Side-chain swaps in a nanobody against a Caballeronia protein

The target is a twin-arginine translocation signal domain-containing protein from Caballeronia: MRHARREFLAGASLAAAGAWALPPASMPGDVDSDHDRSRLTVVVDESLADSRAFALRARMQGARIVPSRNEIGMLWFERLLPAASRGDALAGLTSHADAFLLTRFALASGMRVTRRPLGAHALVAWRIERDA

The starting binder is a nanobody (VHH): QVQLQESGGGLVQPGGSLRLSCAASGFTFSSPAMYWVRQAPEKGLEWVSTIVNNGGDTYYKESVKGRFTVSRDNAKNTLYLQMNSLKPEDAAQYYCATVLTDSDRNTTQYRGQGTQVTVSS

The two are predicted to dock like this:
């Protein structure tokens, strides 16, 4: 019963509790080639229901969704680092192991990282932004 | 112009060792993190290892932890990968790589031509 209660509460609240990592949806904005407007890229772990729910919320706000299949280091190198370096914000609700690697890679590249463990630290909401 | 040149690949038996080198030029080598990636014919491109700019932190794909060691010598503009206890699944073309951002905030991935590692019994 205790484990079922935790899983139920975690499932109901984790996507919403992680929503701080997403930018406000109040800027639908001028979509014409304004290079100052940052895009949002969200990492989804498709094996995690809470990560899928978080990514769905982000997709409804116009975020680009990329899966974190078996290649978190390759995802960073090929997709995330170039996007963040051009000014895109990155976010995710993922396992502790994935969040650790991605945020350490971001810090090593001089980026700003914010993260918050959720659900008894089984999942981590995180946001990565270019510094200044 | 940015150049990355890998060397040190070859044929080894399972359990053998190789040391890969990557000579870098055309950018401030000590500024970016550096990466080893590999490509086998059927698996696509695969991340192997990352080393931060000052060499203080290293990261590895799980299947190579304890067998591979990445290092860099910023004074010689050289990246290394020591590969021990090689397995058939480690056979691949190995590339060093980096990502640089220019003054216009454009980001470009750079990769060498690679060096072939073959593991056969």
């Amino acid at each position: 019963m205790r484990h079922a209660r935790r899983e139920f509460l975690a499932g109901a609240s984790l996507a919403a509790a992680g929503a701080w990592a997403l930018p406000p949806a109040s800027m639908p904005g001028d979509v014409d080639s304004d290079h100052d407007r940052s895009r949002l890229t969200v990492v989804v772990d498709e094996s995690l229901a809470d990560s899928r729910a978080f990514a769905l919320r982000a997709r409804m706000q116009g975020a680009r969704i990329v899966p974190s299949r078996n290649e978190i280091g390759m995802l960073w190198f090929e997709r995330l680092l170039p996007a963040a370096s051009r000014g895109d914000a990155l976010a995710g609700l993922t396992s502790h192991a994935d969040a650790f690697l991605l945020t350490r890679f971001a810090l090593a590249s001089g980026m700003r990282v914010t993260r918050r463990p959720l659900g008894a630290h089984a999942l981590v909401a995180w946001r990565i932004e270019r510094d200044a | 112009q940015v150049q990355l040149q890998e060397s040190g690949g070859g044929l080894v038996q399972p359990g053998g060792s190789l040391r890969l080198s990557c000579a870098a030029s055309g950018f401030t080598f000590s500024s970016p993190a550096m990466y080893w990636v590999r490509q086998a014919p059927e698996k696509g491109l695969e991340w192997v290892s990352t080393i931060v700019n000052n060499g203080g932190d290293t990261y590895y794909k799980e299947s190579v932890k304890g067998r591979f060691t990445v290092s860099r010598d910023n004074a010689k503009n050289t990246l290394y990968l020591q590969m021990n206890s090689l397995k058939p699944e480690d056979a691949a073309q190995y590339y060093c790589a980096t990502v640089l951002t220019d003054s216009d905030r454009n980001t470009t991935q750079y990769r060498g031509q690679g060096t072939q590692v073959t593991v056969s019994s």

The target site is largely helical, with hydrophobic W76, F77, L81 and F105, polar S85 and S109, and charged R104. Target loops add E71, M111 and R130 to A132. Numbering runs sequentially along each chain rather than by an antibody scheme.

All structures here are computed, so every binding effect is a prediction, not a measurement. Each variant is made from, and compared with, the baseline, the best design so far.

1. Q: The starting nanobody has no reliable pose, so its contacts are unknown. What does A to D at position 97, in CDR3, do? A: The predicted effect is negative. The variant also lacks a dependable pose, so contacts cannot explain why.

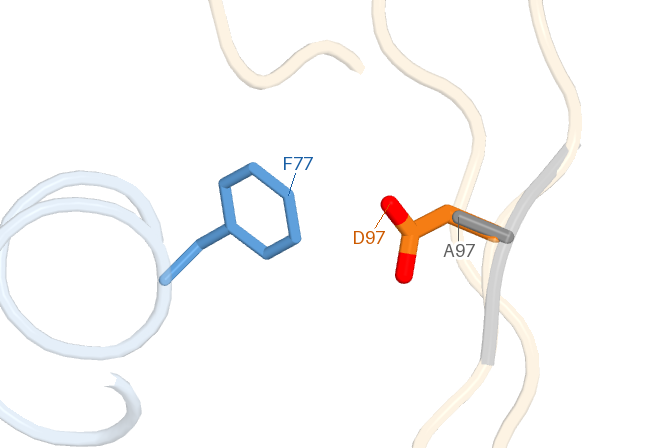
A to D at position 97 near target F77, with the old binder overlaid on the new pose (old side chain gray, new orange, target residues blue). Throughout, dashed lines are the polar contacts of just the one model drawn; the discussion ignores those that don't recur across predictions.

2. Q: What about Y to A at position 35, in CDR1, where contacts are likewise unknown? A: This variant comes out behind in the prediction. Its placement stays uncertain, though losing an aromatic ring may remove useful packing surface.

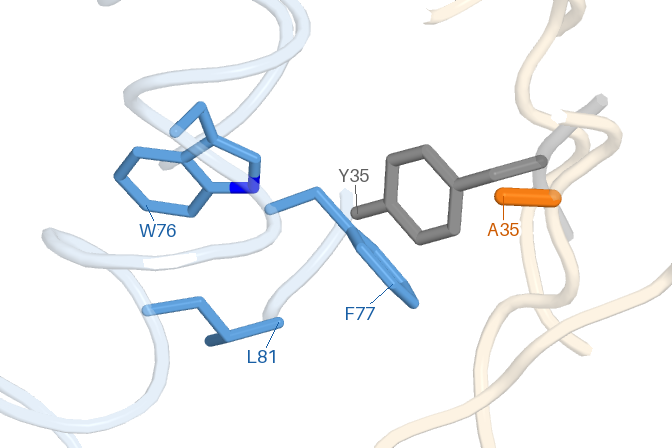
Y to A at position 35, with target W76, F77 and L81.

3. Q: Still without known contacts, what follows from D to E at position 57, in CDR2, plus T to V at position 107, in CDR3? A: The modelled interface improves, and this becomes the baseline. E57 forms a salt bridge with target R104, while V107 rests against target M111 and R130. This variant alone cannot apportion the credit.

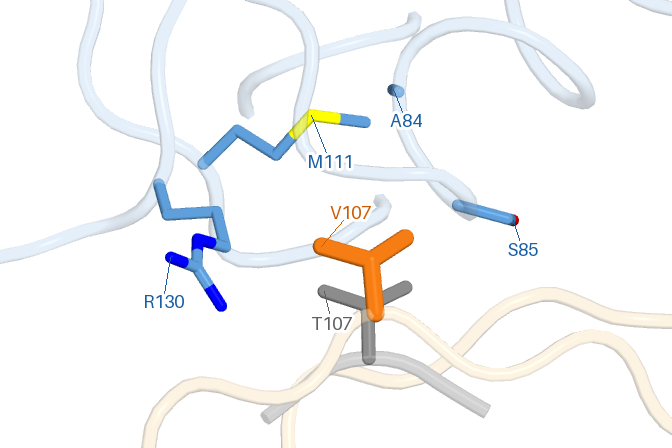
T to V at position 107 near target S85, M111 and R130, with the old binder overlaid on the new pose.

4. Q: CDR3's Q109 only grazes target F77, L81, P82 and S85. How does Q to I at position 109 fare? A: It is expected to enhance affinity and joins the baseline. I109 packs against target L81 and S85, probably because a branched hydrocarbon suits this nonpolar helix face better than an amide.

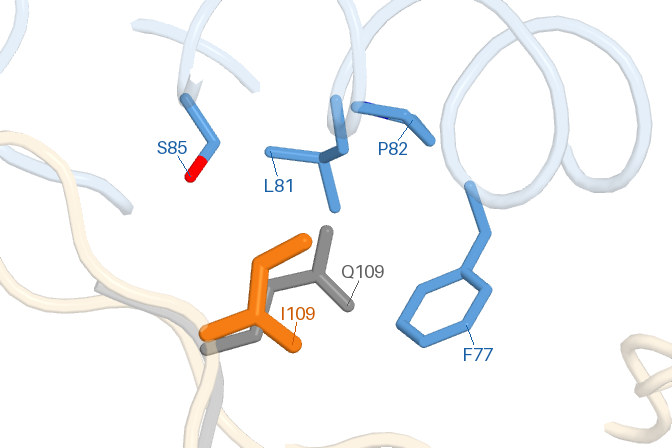
Q to I at position 109, with target F77, L81, P82 and S85.

5. Q: Binder V107 contacts target S85 and M111, and binder I109 contacts target L81 and S85. What of V to I at position 107 with I to V at position 109? A: The pair is predicted to be deleterious. I107 reaches target A84, M111 and R130, while V109 meets target F77 and L81. Both remain hydrophobic, suggesting that shape matters at one or both positions.

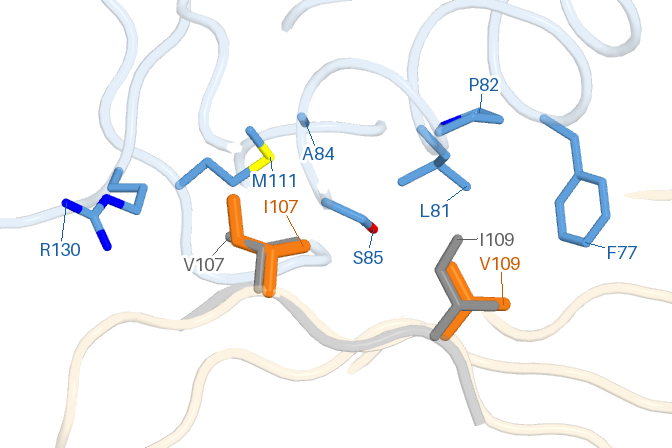
V to I at position 107 and I to V at position 109, with target F77, L81, S85 and M111.

6. Q: In the baseline, Y35 hydrogen-bonds to target W76 and lies against target W76 and F77. What does Y to R at position 35 do? A: The modelled interface deteriorates sharply, and no reliable pose remains. A flexible, charged side chain probably substitutes poorly for a ring on this aromatic patch.

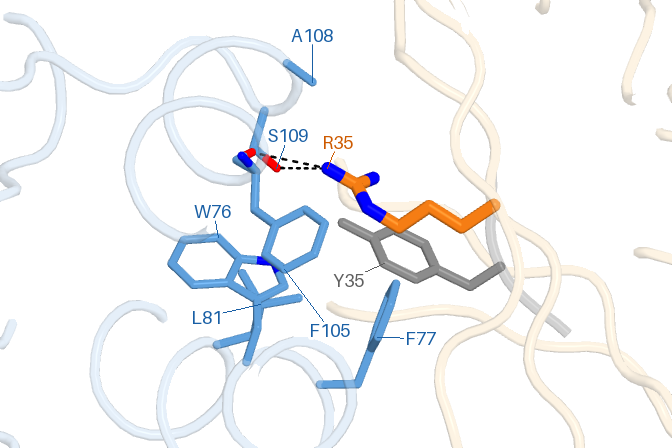
Y to R at position 35, with target W76, F77, L81 and F105.

7. Q: CDR2's N53 has no consistent partner, while V107 hydrogen-bonds through its backbone to target S85. How does N to E at position 53 with V to F at position 107 fare? A: It is expected to reduce affinity. E53 brushes target A108. F107 contacts target A84, S85, M111 and R130 but loses the hydrogen bond. The ring may displace the backbone, though neither swap is isolated.

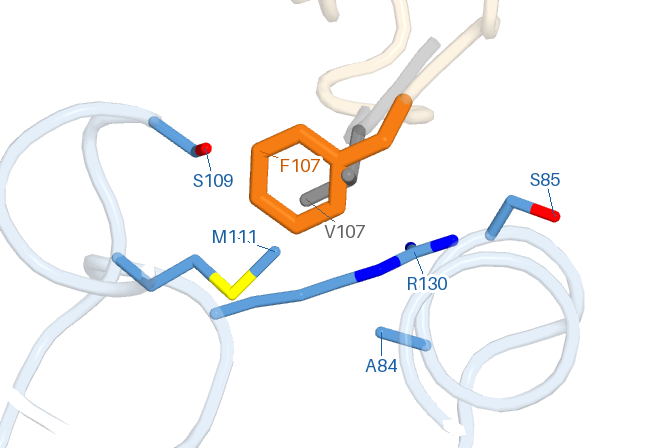
V to F at position 107, with target A84, S85, M111 and R130.

8. Q: V107 sits against target S85 and M111. What happens with V to T at position 107, restoring the starting residue? A: The predicted effect is strongly negative, and the pose becomes uncertain. Threonine has a hydroxyl where valine has a methyl, so nonpolar character seems important here. This also points to valine as the useful swap in variant 3.

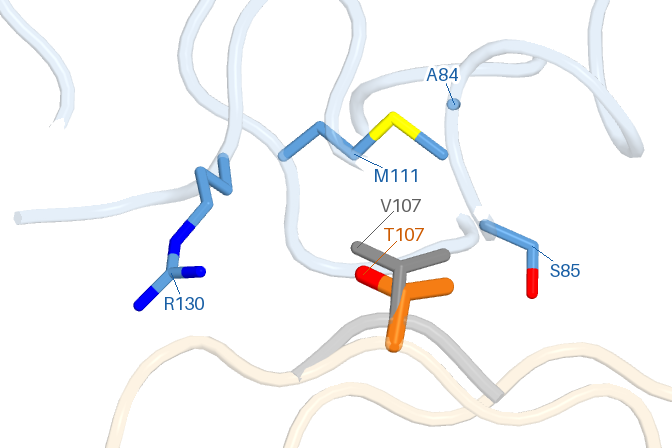
V to T at position 107, overlaid on the earlier pose, with target A84, S85, M111 and R130.

9. Q: CDR1's S31 skims target A108. Does S to A at position 31 matter? A: It is predicted to be neutral, and the baseline stays. A31 is equally peripheral. Binder R105 loses its backbone hydrogen bond to target R130, suggesting that bond is dispensable.

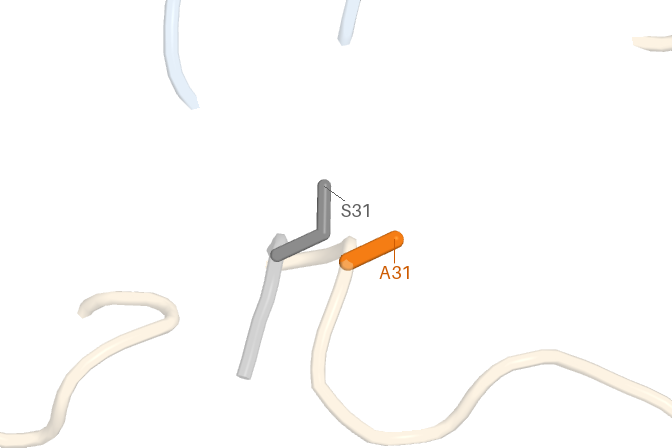
S to A at position 31, with no target residue close enough to draw.

10. Q: CDR3's T101 hydrogen-bonds to the backbone of target S109, and binder V107 touches target S85 and M111. What of T to Y at position 101 with V to W at position 107? A: The variant comes out far behind in the prediction. Y101 merely grazes target R130 and D131, while W107 spreads across target L81, S85, S109, M111 and R130. Both positions lose their hydrogen bonds, perhaps because bulky rings shift the loop.

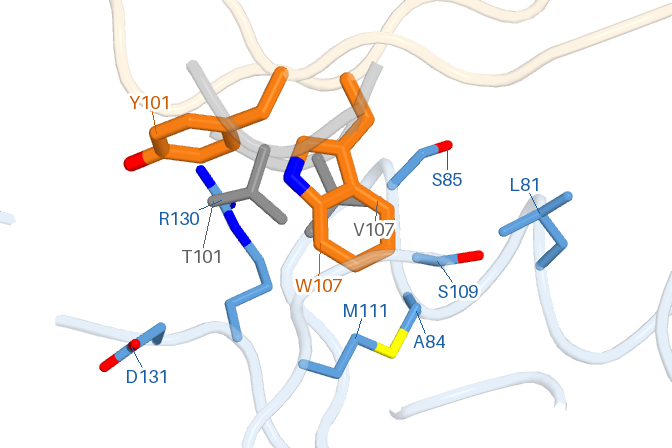
T to Y at position 101 and V to W at position 107, with target S85, S109, M111 and R130.

11. Q: CDR3's R105 touches target A132, and its backbone hydrogen-bonds to the like-charged target R130. What does R to W at position 105 do? A: The prediction is essentially unchanged, so the baseline keeps arginine. W105 lies against target D131 and A132. Removing the charge brings no evident benefit, suggesting a tolerant position.

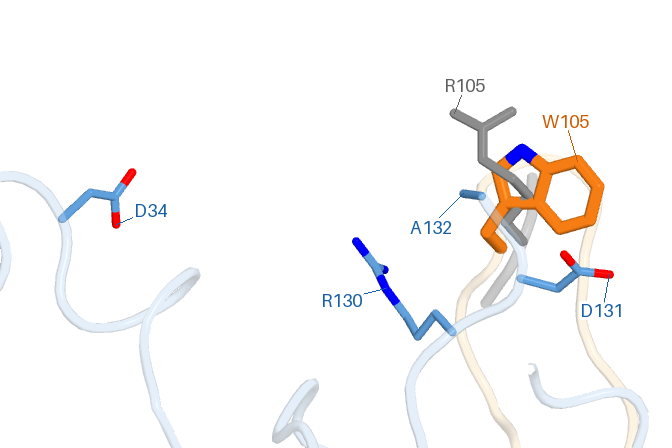
R to W at position 105, with target R130, D131 and A132.

12. Q: R105 borders target R130 and A132, while I109 meets target L81 and S85. What if R to W at position 105 accompanies I to F at position 109? A: The pair is expected to reduce affinity greatly. W105 contacts target R130 through A132. F109 trades its old partners for target F77, which binder A97 no longer touches. Since the tryptophan swap alone is neutral, an oversized F109 is the likely cause.

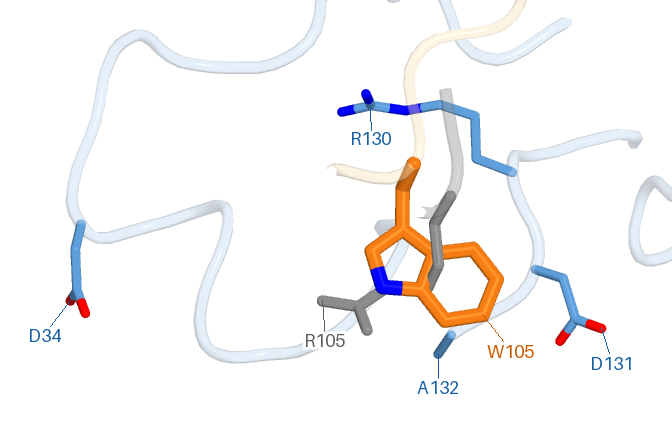
R to W at position 105, with target D34, R130, D131 and A132.

13. Q: Y35 engages target W76 and F77, and binder I109 engages target L81 and S85. How does Y to I at position 35 with I to L at position 109 fare? A: It is predicted to be strongly deleterious. No trustworthy pose remains to show whether the lost ring, the altered branching or both are responsible.

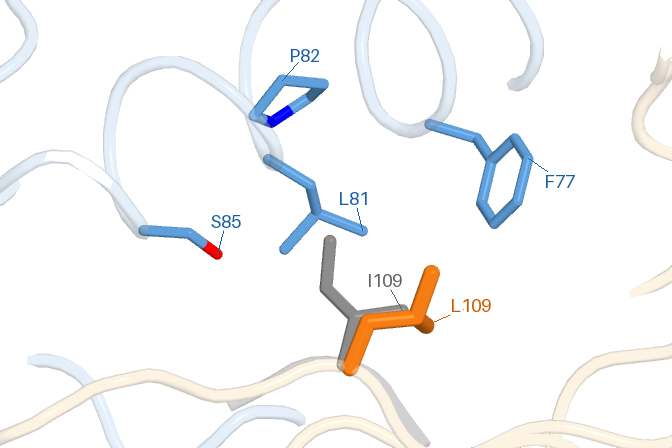
I to L at position 109, with target F77, L81, P82 and S85.

14. Q: What does Y to L at position 35 do alone, where tyrosine meets target W76 and F77? A: The modelled interface deteriorates. L35 still touches target F77, now joined by binder L45, but loses both packing and hydrogen bonding with target W76. Hydrophobicity alone apparently cannot replace tyrosine.

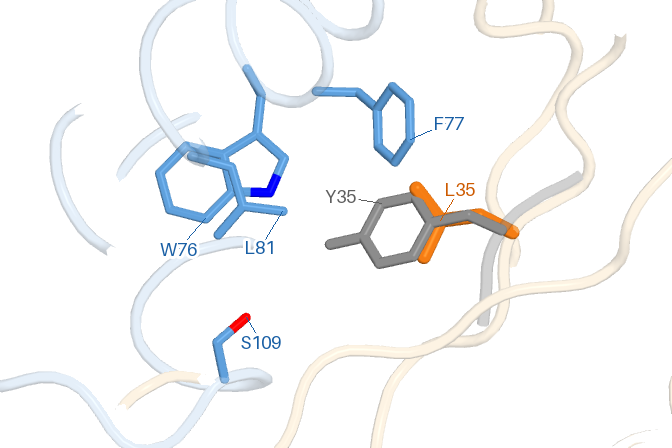
Y to L at position 35, with target W76, F77, L81 and S109.

15. Q: CDR3's V99 rests against target L81 and S109. What follows from V to Y at position 99? A: The predicted effect is strongly negative. Y99 hydrogen-bonds to the backbone of target F77 and contacts target F77, L81 and P82. However, V107 loses its bond to target S85 and its contact with target M111, and I109 leaves target L81. The larger residue probably pries its neighbours away.

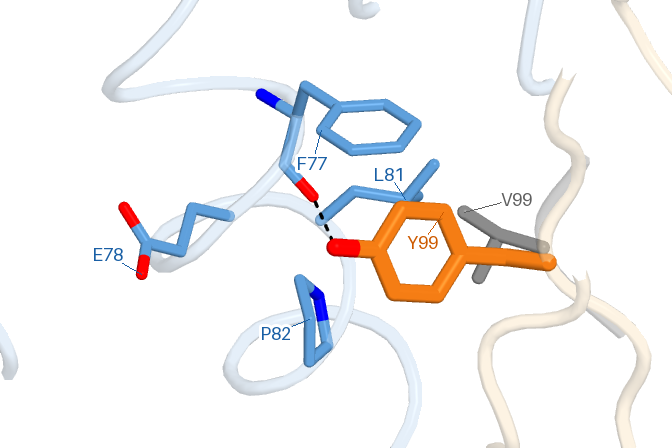
V to Y at position 99 near target F77, L81 and P82, with the old binder overlaid on the new pose.

16. Q: E57 forms a salt bridge with target R104. What does E to D at position 57, the starting residue, do? A: It comes out ahead in the prediction and becomes the baseline. D57 keeps the bridge, and binder V52 gains contact with target F105. The shorter acid may let CDR2 settle closer.

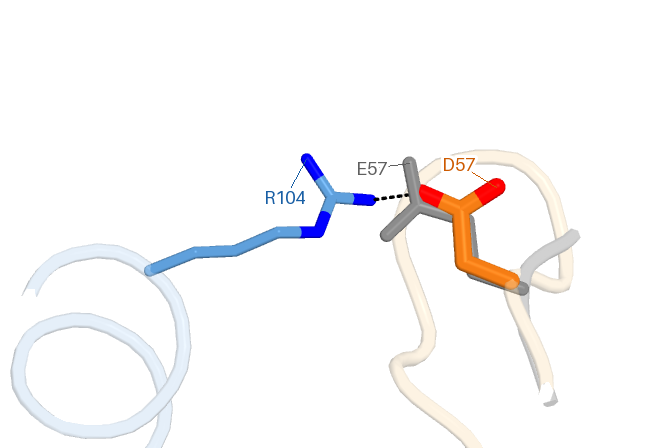
E to D at position 57, with target R104.

17. Q: CDR1's P32 lightly brushes target A108. How does P to A at position 32 fare? A: It is predicted to be neutral and is not kept. A32 makes the same glancing contact, and binder R105 loses a hydrogen bond to the backbone of target A132 without evident cost.

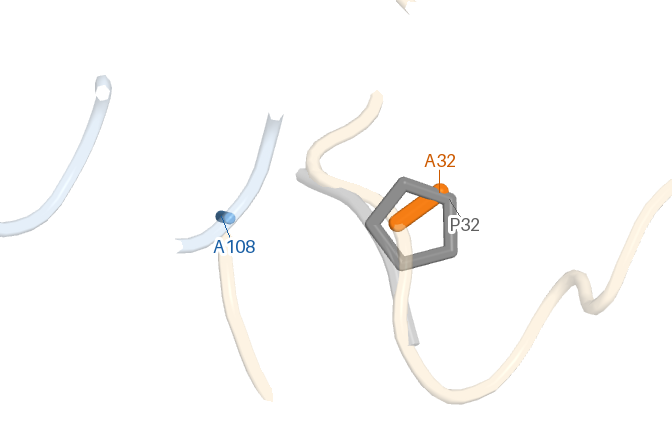
P to A at position 32, with target A108.

Variant 16 is the best overall, far ahead of the start in the prediction, with a moderately confident modelled interface. It differs from the start by T to V at position 107 and Q to I at position 109.

Its sequence is: QVQLQESGGGLVQPGGSLRLSCAASGFTFSSPAMYWVRQAPEKGLEWVSTIVNNGGDTYYKESVKGRFTVSRDNAKNTLYLQMNSLKPEDAAQYYCATVLTDSDRNVTIYRGQGTQVTVSS

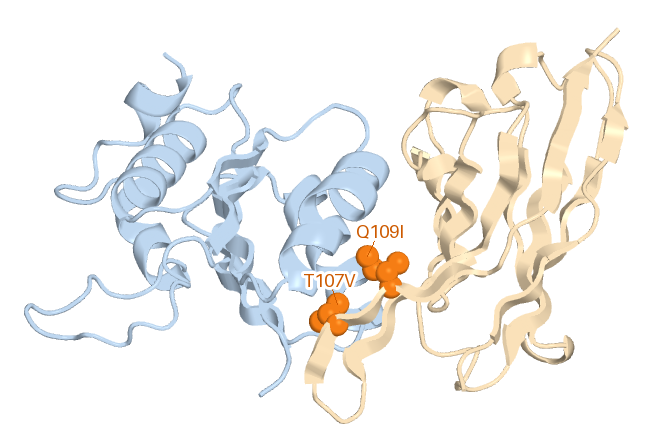
The final complex, with the target pale blue, the binder pale orange and side chains that differ from the start as orange spheres.

Against this target, the predictions favor compact, branched hydrophobic residues in CDR3: V99 on target L81 and S109, V107 on target S85 and M111, and I109 on target F77 and L81. They also favor tyrosine at position 35, pairing a ring and a hydrogen bond with target W76, and aspartate over glutamate at position 57, opposite target R104.

In the final model, binder V37, W47 and A97 also surround target F77, binder V52 and Y59 cover target F105, and binder T101 hydrogen-bonds to the backbone of target S109 and G110, though most of these positions are untested. Binder positions 31, 32 and 105 tolerate the swaps tried.

The predictions argue against arginine or nonaromatic hydrocarbons at position 35, an acid at 97, a hydroxyl at 107, and large rings at 99 and probably 107 and 109, even when those rings add contacts of their own.